Scientist: The target is a bacterial histidine phosphotransferase: MADLDWNKEFALEQADDDAALLGELLDIFKDSMISDLAAMKTGMDAGNAAQACEAAHSVKGAALSLGIVGISDVALAIEKDCRAGSLEICKKKYPLLLELQEELKKL

The starting nanobody, numbered sequentially along its chain, is: QVQLVETGGGLVQPGGSLRLSCTASGFTVRLEWMTWYRQAPGKQRELVAVITGRGDLTNYTDSVRGRFTISRDNTKNMVYLQMNSLKPEDTAVYYCNVLGDRSWGQGTQVTVSS

Predicted starting complex, target first:
């Protein structure tokens, strides 16, 4: 079972204690993650580690900024492996990212 | 060393416009979620605008929506804030940053006054 491990206090602090603004940032992240996971899949299927790496970096940065540790940890692992030219971790963990994306949608 | 330098502030009359620039060094802004914040005297810093790394999706706090535009030029490694229809309540020091980063530059002063 996928766990976002969300540090909501940290996330709220990034939005200067503005809960409505935090909600808008989470909605933008939901949208950007759709695009990023599609790009990651395309890179994976084409053997393009650089494309997967850029997508992983994007997911990681947003998740870190919003305190969603469960997503950022997975994205970081993928990014490190892709930066070294390998798609092994990306292929292994992509299903987990899809599960985490479903949990993100519930926010 | 990572640095963000804000420029373009100044004194302007109500209804005027300014364009703020943020020059990044030590990293690239291309995939980062970039932000503008502002801090008025005696007030807490507030997030004003954000632009996402991929897709360049943007969002704004309600008080500036429709008047301010955040943008990015990846070839120059710069972020901008176009501020139109300025009001006295926009008076503040403006800072750019990566979303979630707590290190602040000097900022650039914007003063809107008759």
């Amino acid at each position: 079972m996928a766990d976002l491990d969300w540090n909501k206090e940290f996330a709220l602090e990034q939005a200067d204690d503005d809960a409505a603004l935090l909600g808008e940032l989470l909605d933008i992240f939901k949208d950007s993650m759709i695009s990023d996971l599609a790009a990651m899949k395309t890179g994976m299927d084409a053997g393009n580690a650089a494309q997967a790496c850029e997508a992983a970096h994007s997911v990681k940065g947003a998740a870190l900024s919003l305190g969603i540790v469960g997503i950022s940890d997975v994205a970081l692992a993928i990014e490190k492996d892709c930066r070294a030219g390998s798609l092994e971790i990306c292929k292994k963990k992509y299903p987990l990212l899809l599960e985490l994306q479903e949990e993100l949608k519930k926010l | 060393q990572v640095q963000l330098v804000e420029t373009g502030g100044g004194l302007v009359q109500p209804g005027g416009s300014l364009r703020l620039s943020c020059t990044a060094s030590g990293f690239t802004v291309r995939l980062e979620w970039m932000t503008w914040y502002r801090q008025a005297p005696g007030k807490q810093r507030e997030l004003v605008a954000v632009i996402t790394g991929r897709g360049d999706l943007t969002n704004y706090t309600d008080s500036v929506r429709g008047r301010f535009t955040i943008s990015r030029d990846n070839t120059k490694n710069m972020v901008y804030l176009q501020m139109n229809s300025l009001k006295p309540e926009d008076t503040a020091v403006y800072y750019c940053n990566v979303l979630g980063d707590r290190s602040w530059g000097q900022g650039t002063q914007v003063t809107v006054s008759s």

Colleague: All the structures and binding outcomes here are computed, not measured.

Scientist: The first round is Val50Phe+Arg54Asn, in the binder's CDR2. Val50 touches target Leu25, while Arg54 forms a salt bridge with target Asp36 and rests against Ser58. What happens?

Colleague: The variant is predicted to bind far worse, with no reliable pose. Phenylalanine may crowd Leu25 and asparagine cannot keep the salt bridge, but their effects can't be separated. The starting sequence remains the working design.

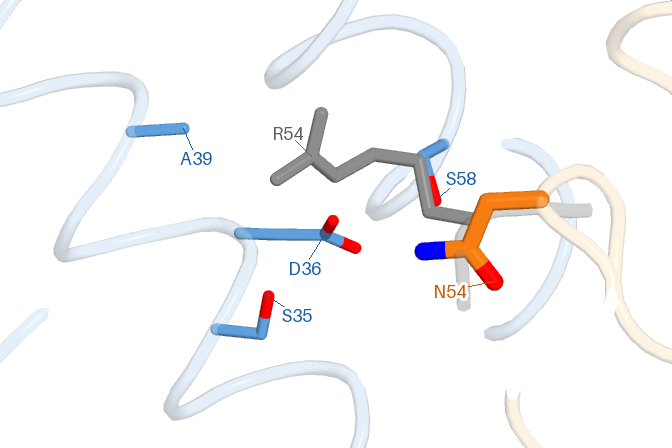
Arg54Asn overlaid on the earlier pose near target Asp36 and Ser58, with the old side chain gray, the new one orange and target residues blue. The close-ups each come from a single predicted structure, whose polar contacts are dashed; the description keeps to bonds found in a majority of the models.

Scientist: What about Glu32Lys in CDR1, where the glutamate hydrogen-bonds to target His57?

Colleague: Predicted binding is worse. Lysine finds no lasting partner, and binder Arg54 slips off target Ser58. His57 probably prefers a hydrogen-bond acceptor here.

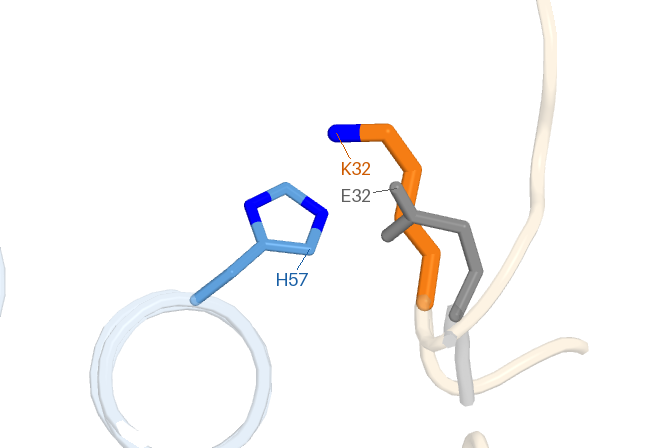
Glu32Lys beside target His57.

Scientist: Next is Arg30His+Leu31Lys, also in CDR1. Arg30 pairs with target Glu54, and Leu31 lies against Glu54 and His57.

Colleague: This pair is expected to bind far worse and can't be placed with confidence. Weakening a charge pair and putting a charge into a hydrophobic contact could both contribute.

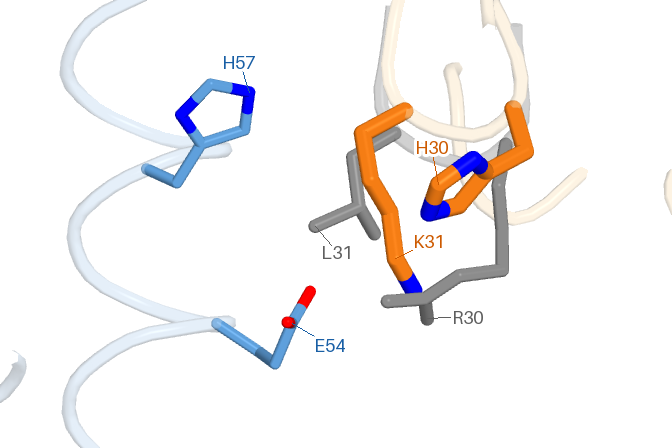
Arg30His+Leu31Lys near target Glu54 and His57.

Scientist: And Arg54Gln+Leu99Val? Arg54 reaches target Asp36 and Ser58, while Leu99, in CDR3, touches target Ser65 and hydrogen-bonds to it through the backbone.

Colleague: The prediction is far worse binding, without a dependable structure. Glutamine lacks arginine's charge and valine lacks leucine's reach, so either could be responsible.

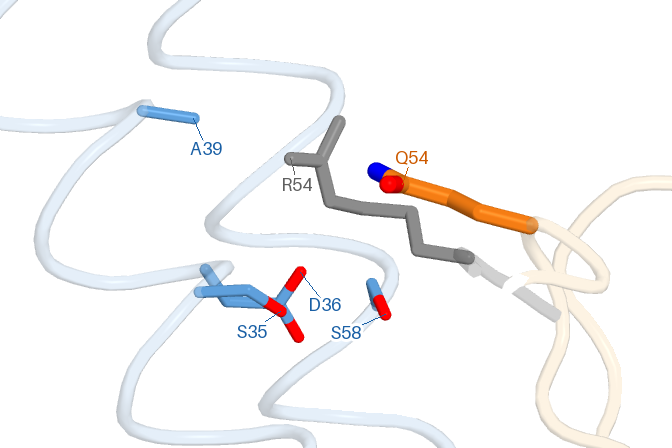
Arg54Gln near target Asp36 and Ser58.

Scientist: Arg30Leu+Glu32Lys changes the residues bonded to target Glu54 and His57. How does it fare?

Colleague: It is predicted to bind far worse, and its placement is uncertain. The drop exceeds that of Glu32Lys alone, suggesting that Arg30Leu adds a cost in this combination.

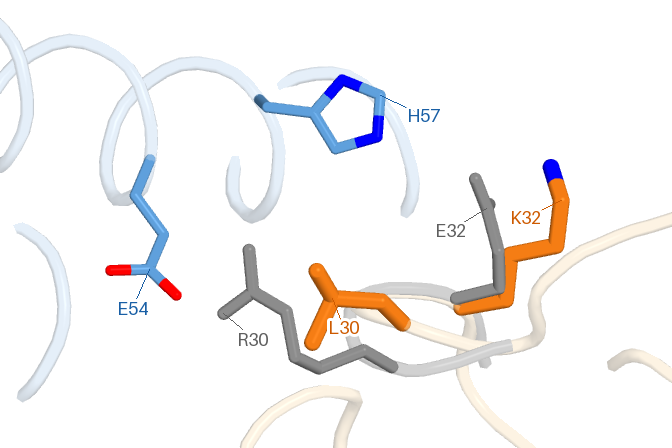
Arg30Leu+Glu32Lys near target Glu54 and His57.

Scientist: What does Leu99Tyr do where leucine meets target Ser65?

Colleague: Predicted binding is about the same, so the working design keeps leucine. Tyrosine retains both interactions with Ser65 and reaches target Gln14, Leu25 and Leu66, while binder Trp33 also picks up Leu66. Extra contact evidently needn't bring a gain.

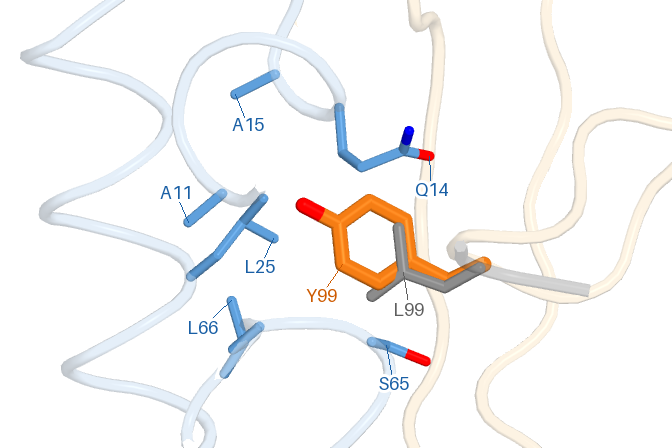
Leu99Tyr among target Gln14, Leu25, Ser65 and Leu66.

Scientist: How about Glu32Ser, at the hydrogen bond to target His57?

Colleague: It is modelled as binding worse. Serine makes no steady contact, and binder Arg54 again leaves target Ser58. Since both serine and lysine fall short, glutamate's reach and acceptor group probably matter together.

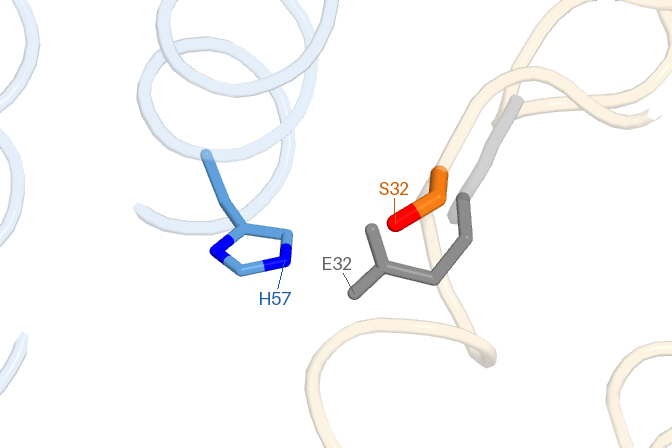
Glu32Ser beside target His57.

Scientist: Leu31Phe puts a ring where leucine touches target Glu54 and His57. What follows?

Colleague: Worse binding is predicted. The ring touches the same residues, and the only listed loss is a like-charge approach between binder Asp62 and target Glu24. The contacts don't explain this result.

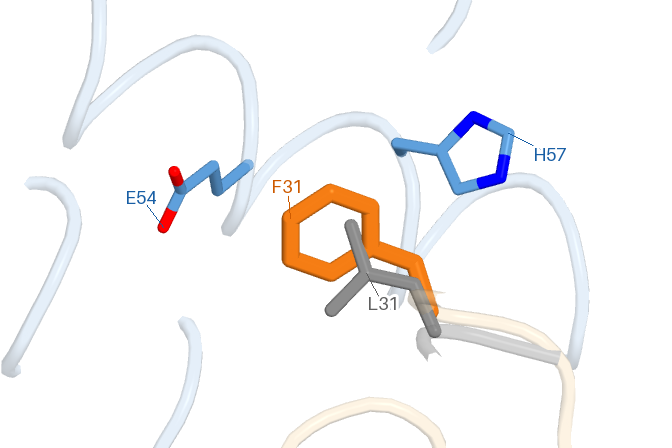
Leu31Phe against target Glu54 and His57.

Scientist: And Trp33Phe? That CDR1 tryptophan sits against target Ile28, Phe29 and Ala62.

Colleague: That is expected to bind worse. The smaller ring keeps Ile28 and Ala62 but misses Phe29. Binder Glu32 also loses its bond to target His57, and binder Arg54 its contact with target Ser58. Tryptophan's bulk may both fill this hydrophobic patch and steady its neighbours.

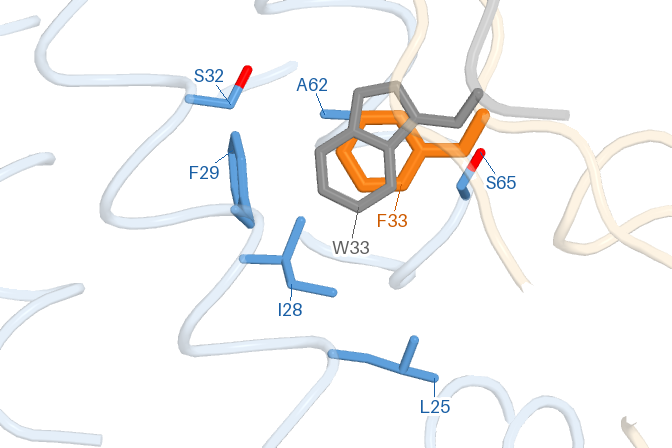
Trp33Phe near target Ile28, Phe29 and Ala62.

Scientist: Gly100Arg replaces a CDR3 glycine that only grazes target Phe10, Gln14 and Ser65. What is the effect?

Colleague: Computed binding gets worse. Arginine lies against target Leu64 and Ser65, but the backbone bond of binder Leu99 switches from Ser65 to Gln14, and binder Arg54 leaves target Ser58. The loop seems to shift to make room.

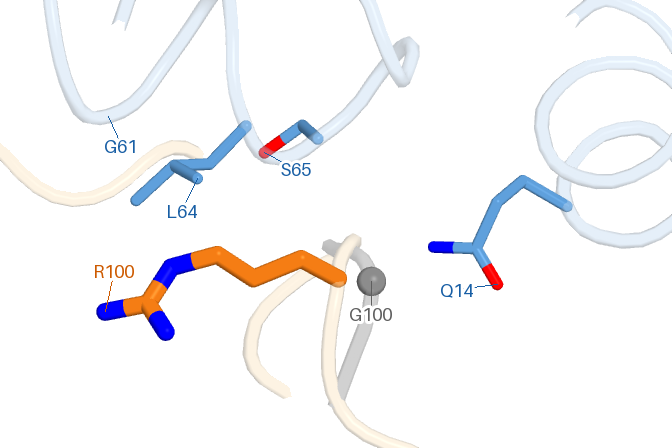
Gly100Arg near target Gln14, Leu64 and Ser65.

Scientist: What about Leu99Val alone, at the contact with target Ser65?

Colleague: It is predicted to bind worse, and no trustworthy pose emerges. Valine is short and branches next to the backbone, which may suit this site less than leucine or tyrosine does.

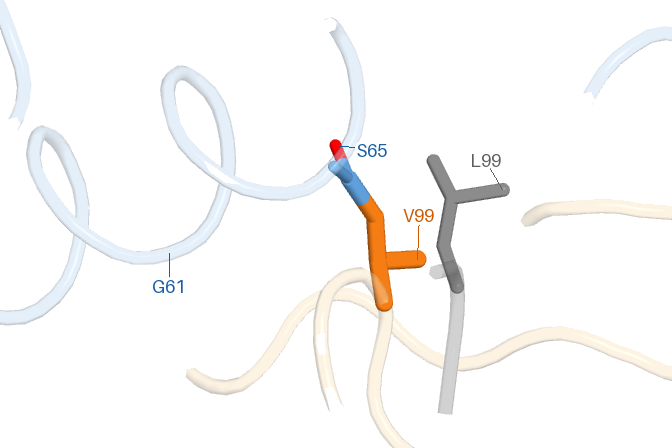
Leu99Val near target Gly61 and Ser65.

Scientist: And Gly100Val, at the glycine brushing target Phe10, Gln14 and Ser65?

Colleague: The modelled binding is worse. Valine contacts Phe10 and Ser65, and binder Leu57 gains target Ser32. However, binder Leu99 loses its backbone bond, and binder Arg65 its salt bridge with target Glu24. Both replacements suggest that glycine's small size or flexibility is useful.

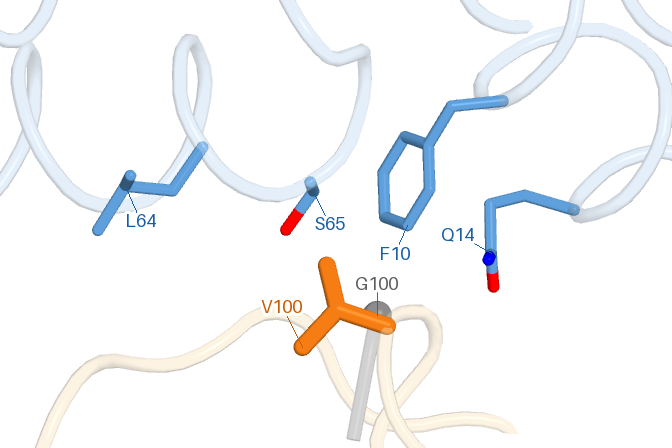
Gly100Val near target Phe10 and Ser65.

Scientist: Arg54Asn+Leu99Ser alters the arginine at target Asp36 and Ser58, and the leucine at target Ser65. How does that go?

Colleague: It is expected to bind worse, with a pose too uncertain to read. Losing the positive charge, the hydrophobic bulk or both could explain it.

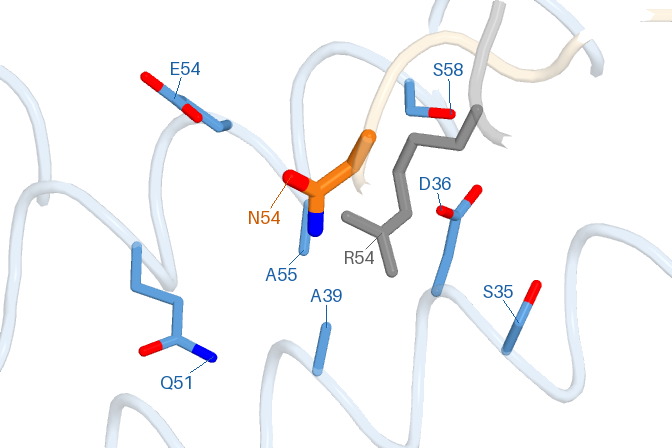
Arg54Asn near target Ser35, Asp36 and Ser58.

Scientist: Leu31Ile moves a branch in the side chain touching target Glu54 and His57. Does that matter?

Colleague: Yes, it is predicted to bind worse. Isoleucine keeps only His57, to which binder Glu32 no longer bonds. CDR2 contacts rearrange too, with Arg54 leaving target Ser58. Shape appears to count here as well as hydrophobicity.

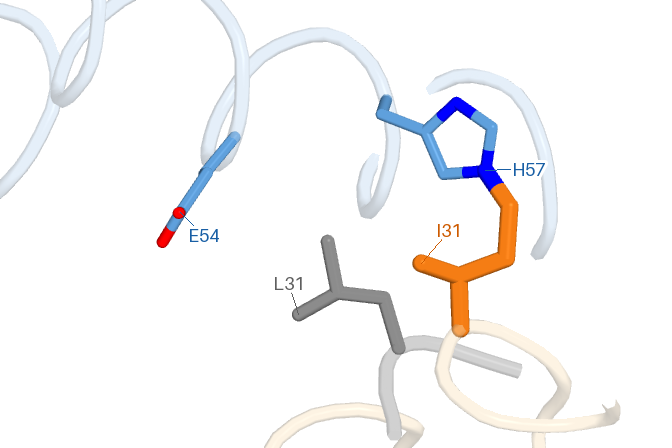
Leu31Ile beside target Glu54 and His57.

Scientist: What of Leu31Thr+Leu57Thr? Leu31 meets target Glu54 and His57, and Leu57, in CDR2, meets target Ile28.

Colleague: Binding comes out worse in the prediction. Thr31 hydrogen-bonds to His57 but drops Glu54, Thr57 keeps Ile28, and binder Arg65 loses its salt bridge. This fits a preference for leucine at 31, though neither mutation is isolated.

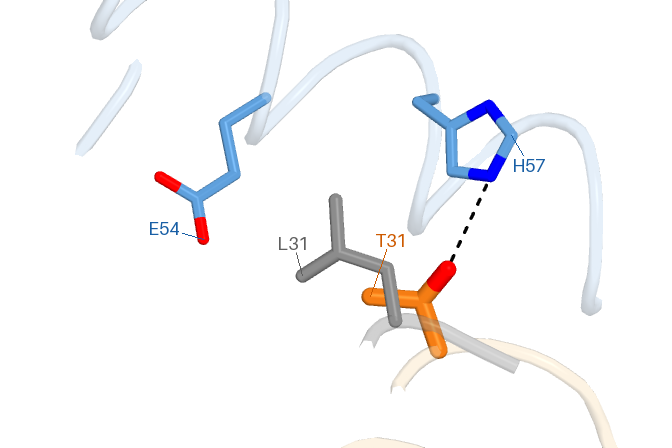
Leu31Thr beside target Glu54 and His57.

Scientist: Next is Val50Pro+Gly55Ser, in CDR2. Val50 touches target Leu25, and Gly55 has no steady partner.

Colleague: This is predicted to bind far better and becomes the working design. Pro50 only skims Leu25, while Ser55 and binder Thr52 meet target Ser32. Binder Arg54 gains a hydrogen bond to the backbone of target Ser35, and binder Trp33 reaches target Leu66. Both mutations restrict backbone freedom, perhaps holding CDR2 in a fitting shape, but neither can take sole credit.

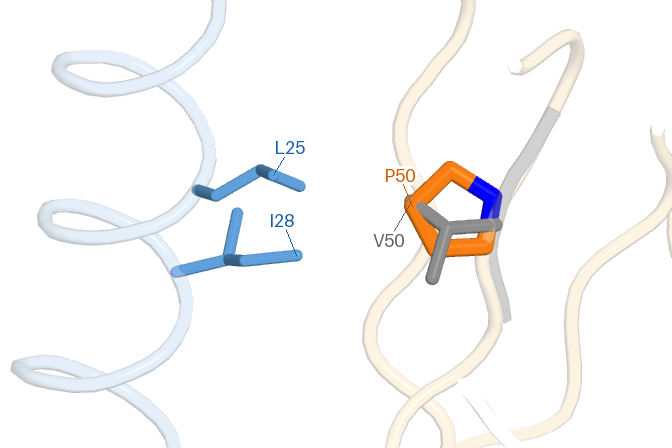
Val50Pro near target Leu25 and Ile28.

Scientist: On that design, what does Asp56Gly do? This CDR2 aspartate has no lasting target contact.

Colleague: Predicted binding is better, and the mutation is kept. Glycine has no steady contact either, but binder Arg54 now rests against target Ala39 and Ala55. The benefit is probably indirect, through an easier turn or the removal of a charge that distracts the arginine.

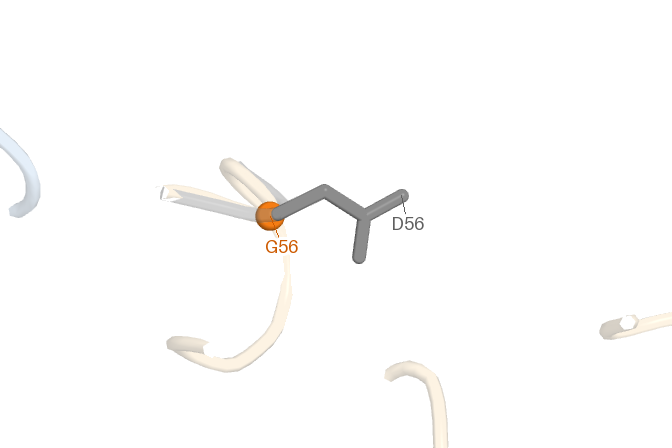
Asp56Gly, with no target residue close enough to be drawn.

Scientist: How about Arg30Ser+Leu99Tyr? Arg30 pairs with target Glu54, and Leu99 touches and bonds to target Ser65.

Colleague: The pair is expected to bind better, so both join the working design. Ser30 has no steady partner, and Tyr99 trades Ser65 for target Gly61 and Leu64. Binder Tyr37 gains hydrogen bonds to target Gln14, and binder Glu32 settles against target His57, though Trp33 and Arg54 give up target Leu66 and Ala55. Leu99Tyr alone was neutral earlier, so the gain may depend on Ser30 or the altered CDR2.

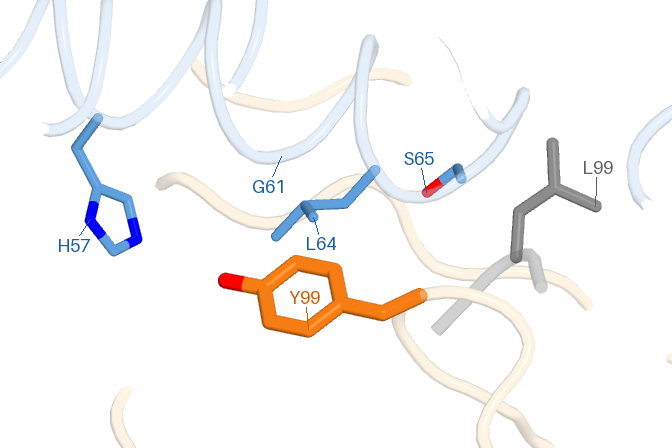
Leu99Tyr near target Gly61, Leu64 and Ser65, with the old binder overlaid on the new pose.

Scientist: And Ser55Ile+Arg102Lys? Ser55 now hydrogen-bonds to target Ser32, and Arg102, in CDR3, forms a salt bridge with target Glu13.

Colleague: Far worse binding is predicted, with no credible pose, and neither mutation is kept. Isoleucine lacks serine's hydroxyl, and lysine keeps arginine's charge but not its geometry. Either could matter.

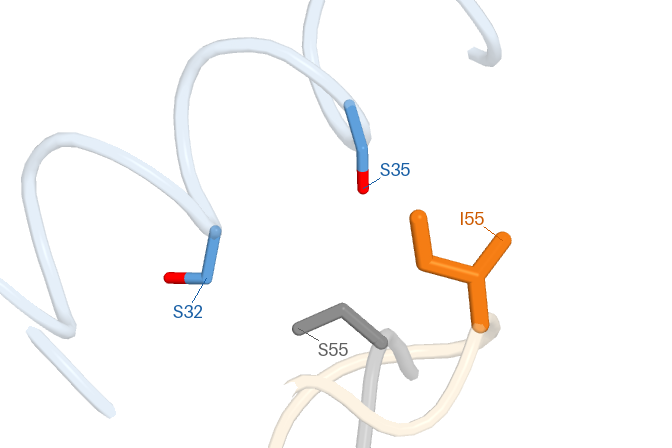
Ser55Ile near target Ser32 and Ser35.

Scientist: Which design is best overall?

Colleague: The one carrying Arg30Ser+Val50Pro+Gly55Ser+Asp56Gly+Leu99Tyr. It has a confidently modelled interface and is predicted to bind far better than the start: QVQLVETGGGLVQPGGSLRLSCTASGFTVSLEWMTWYRQAPGKQRELVAPITGRSGLTNYTDSVRGRFTISRDNTKNMVYLQMNSLKPEDTAVYYCNVYGDRSWGQGTQVTVSS

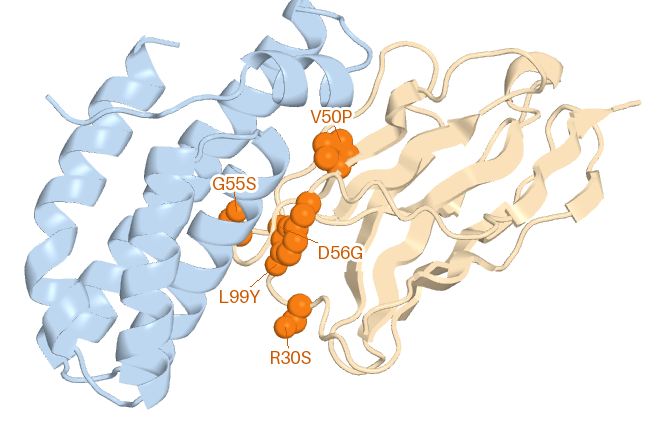
The final complex, with the target pale blue, the binder pale orange and the side chains that differ from the start as orange spheres.

Scientist: So what does this target want from a binder?

Colleague: In CDR1, the predictions favor leucine at 31 and glutamate at 32 against target His57, with tryptophan at 33 covering target Ile28, Phe29 and Ala62. In CDR2, they favor a long, positive Arg54 at target Asp36 and a small, polar Ser55 at target Ser32, alongside Pro50 and Gly56, which probably shape the loop. CDR3 does best with leucine or tyrosine at 99 and glycine at 100.

Around these, binder Tyr37 bonds to target Gln14, binder Asn59 and Arg65 to target Glu24, and binder Arg102 to target Glu13, though none was tested alone. The salt bridge from binder position 30 appears dispensable in the best design.

The predictions argue against reshaping Leu31, replacing Glu32, shrinking Trp33 or Leu99, and adding bulk at 100. Removing Arg54 also looks risky, although it was only tried alongside other mutations.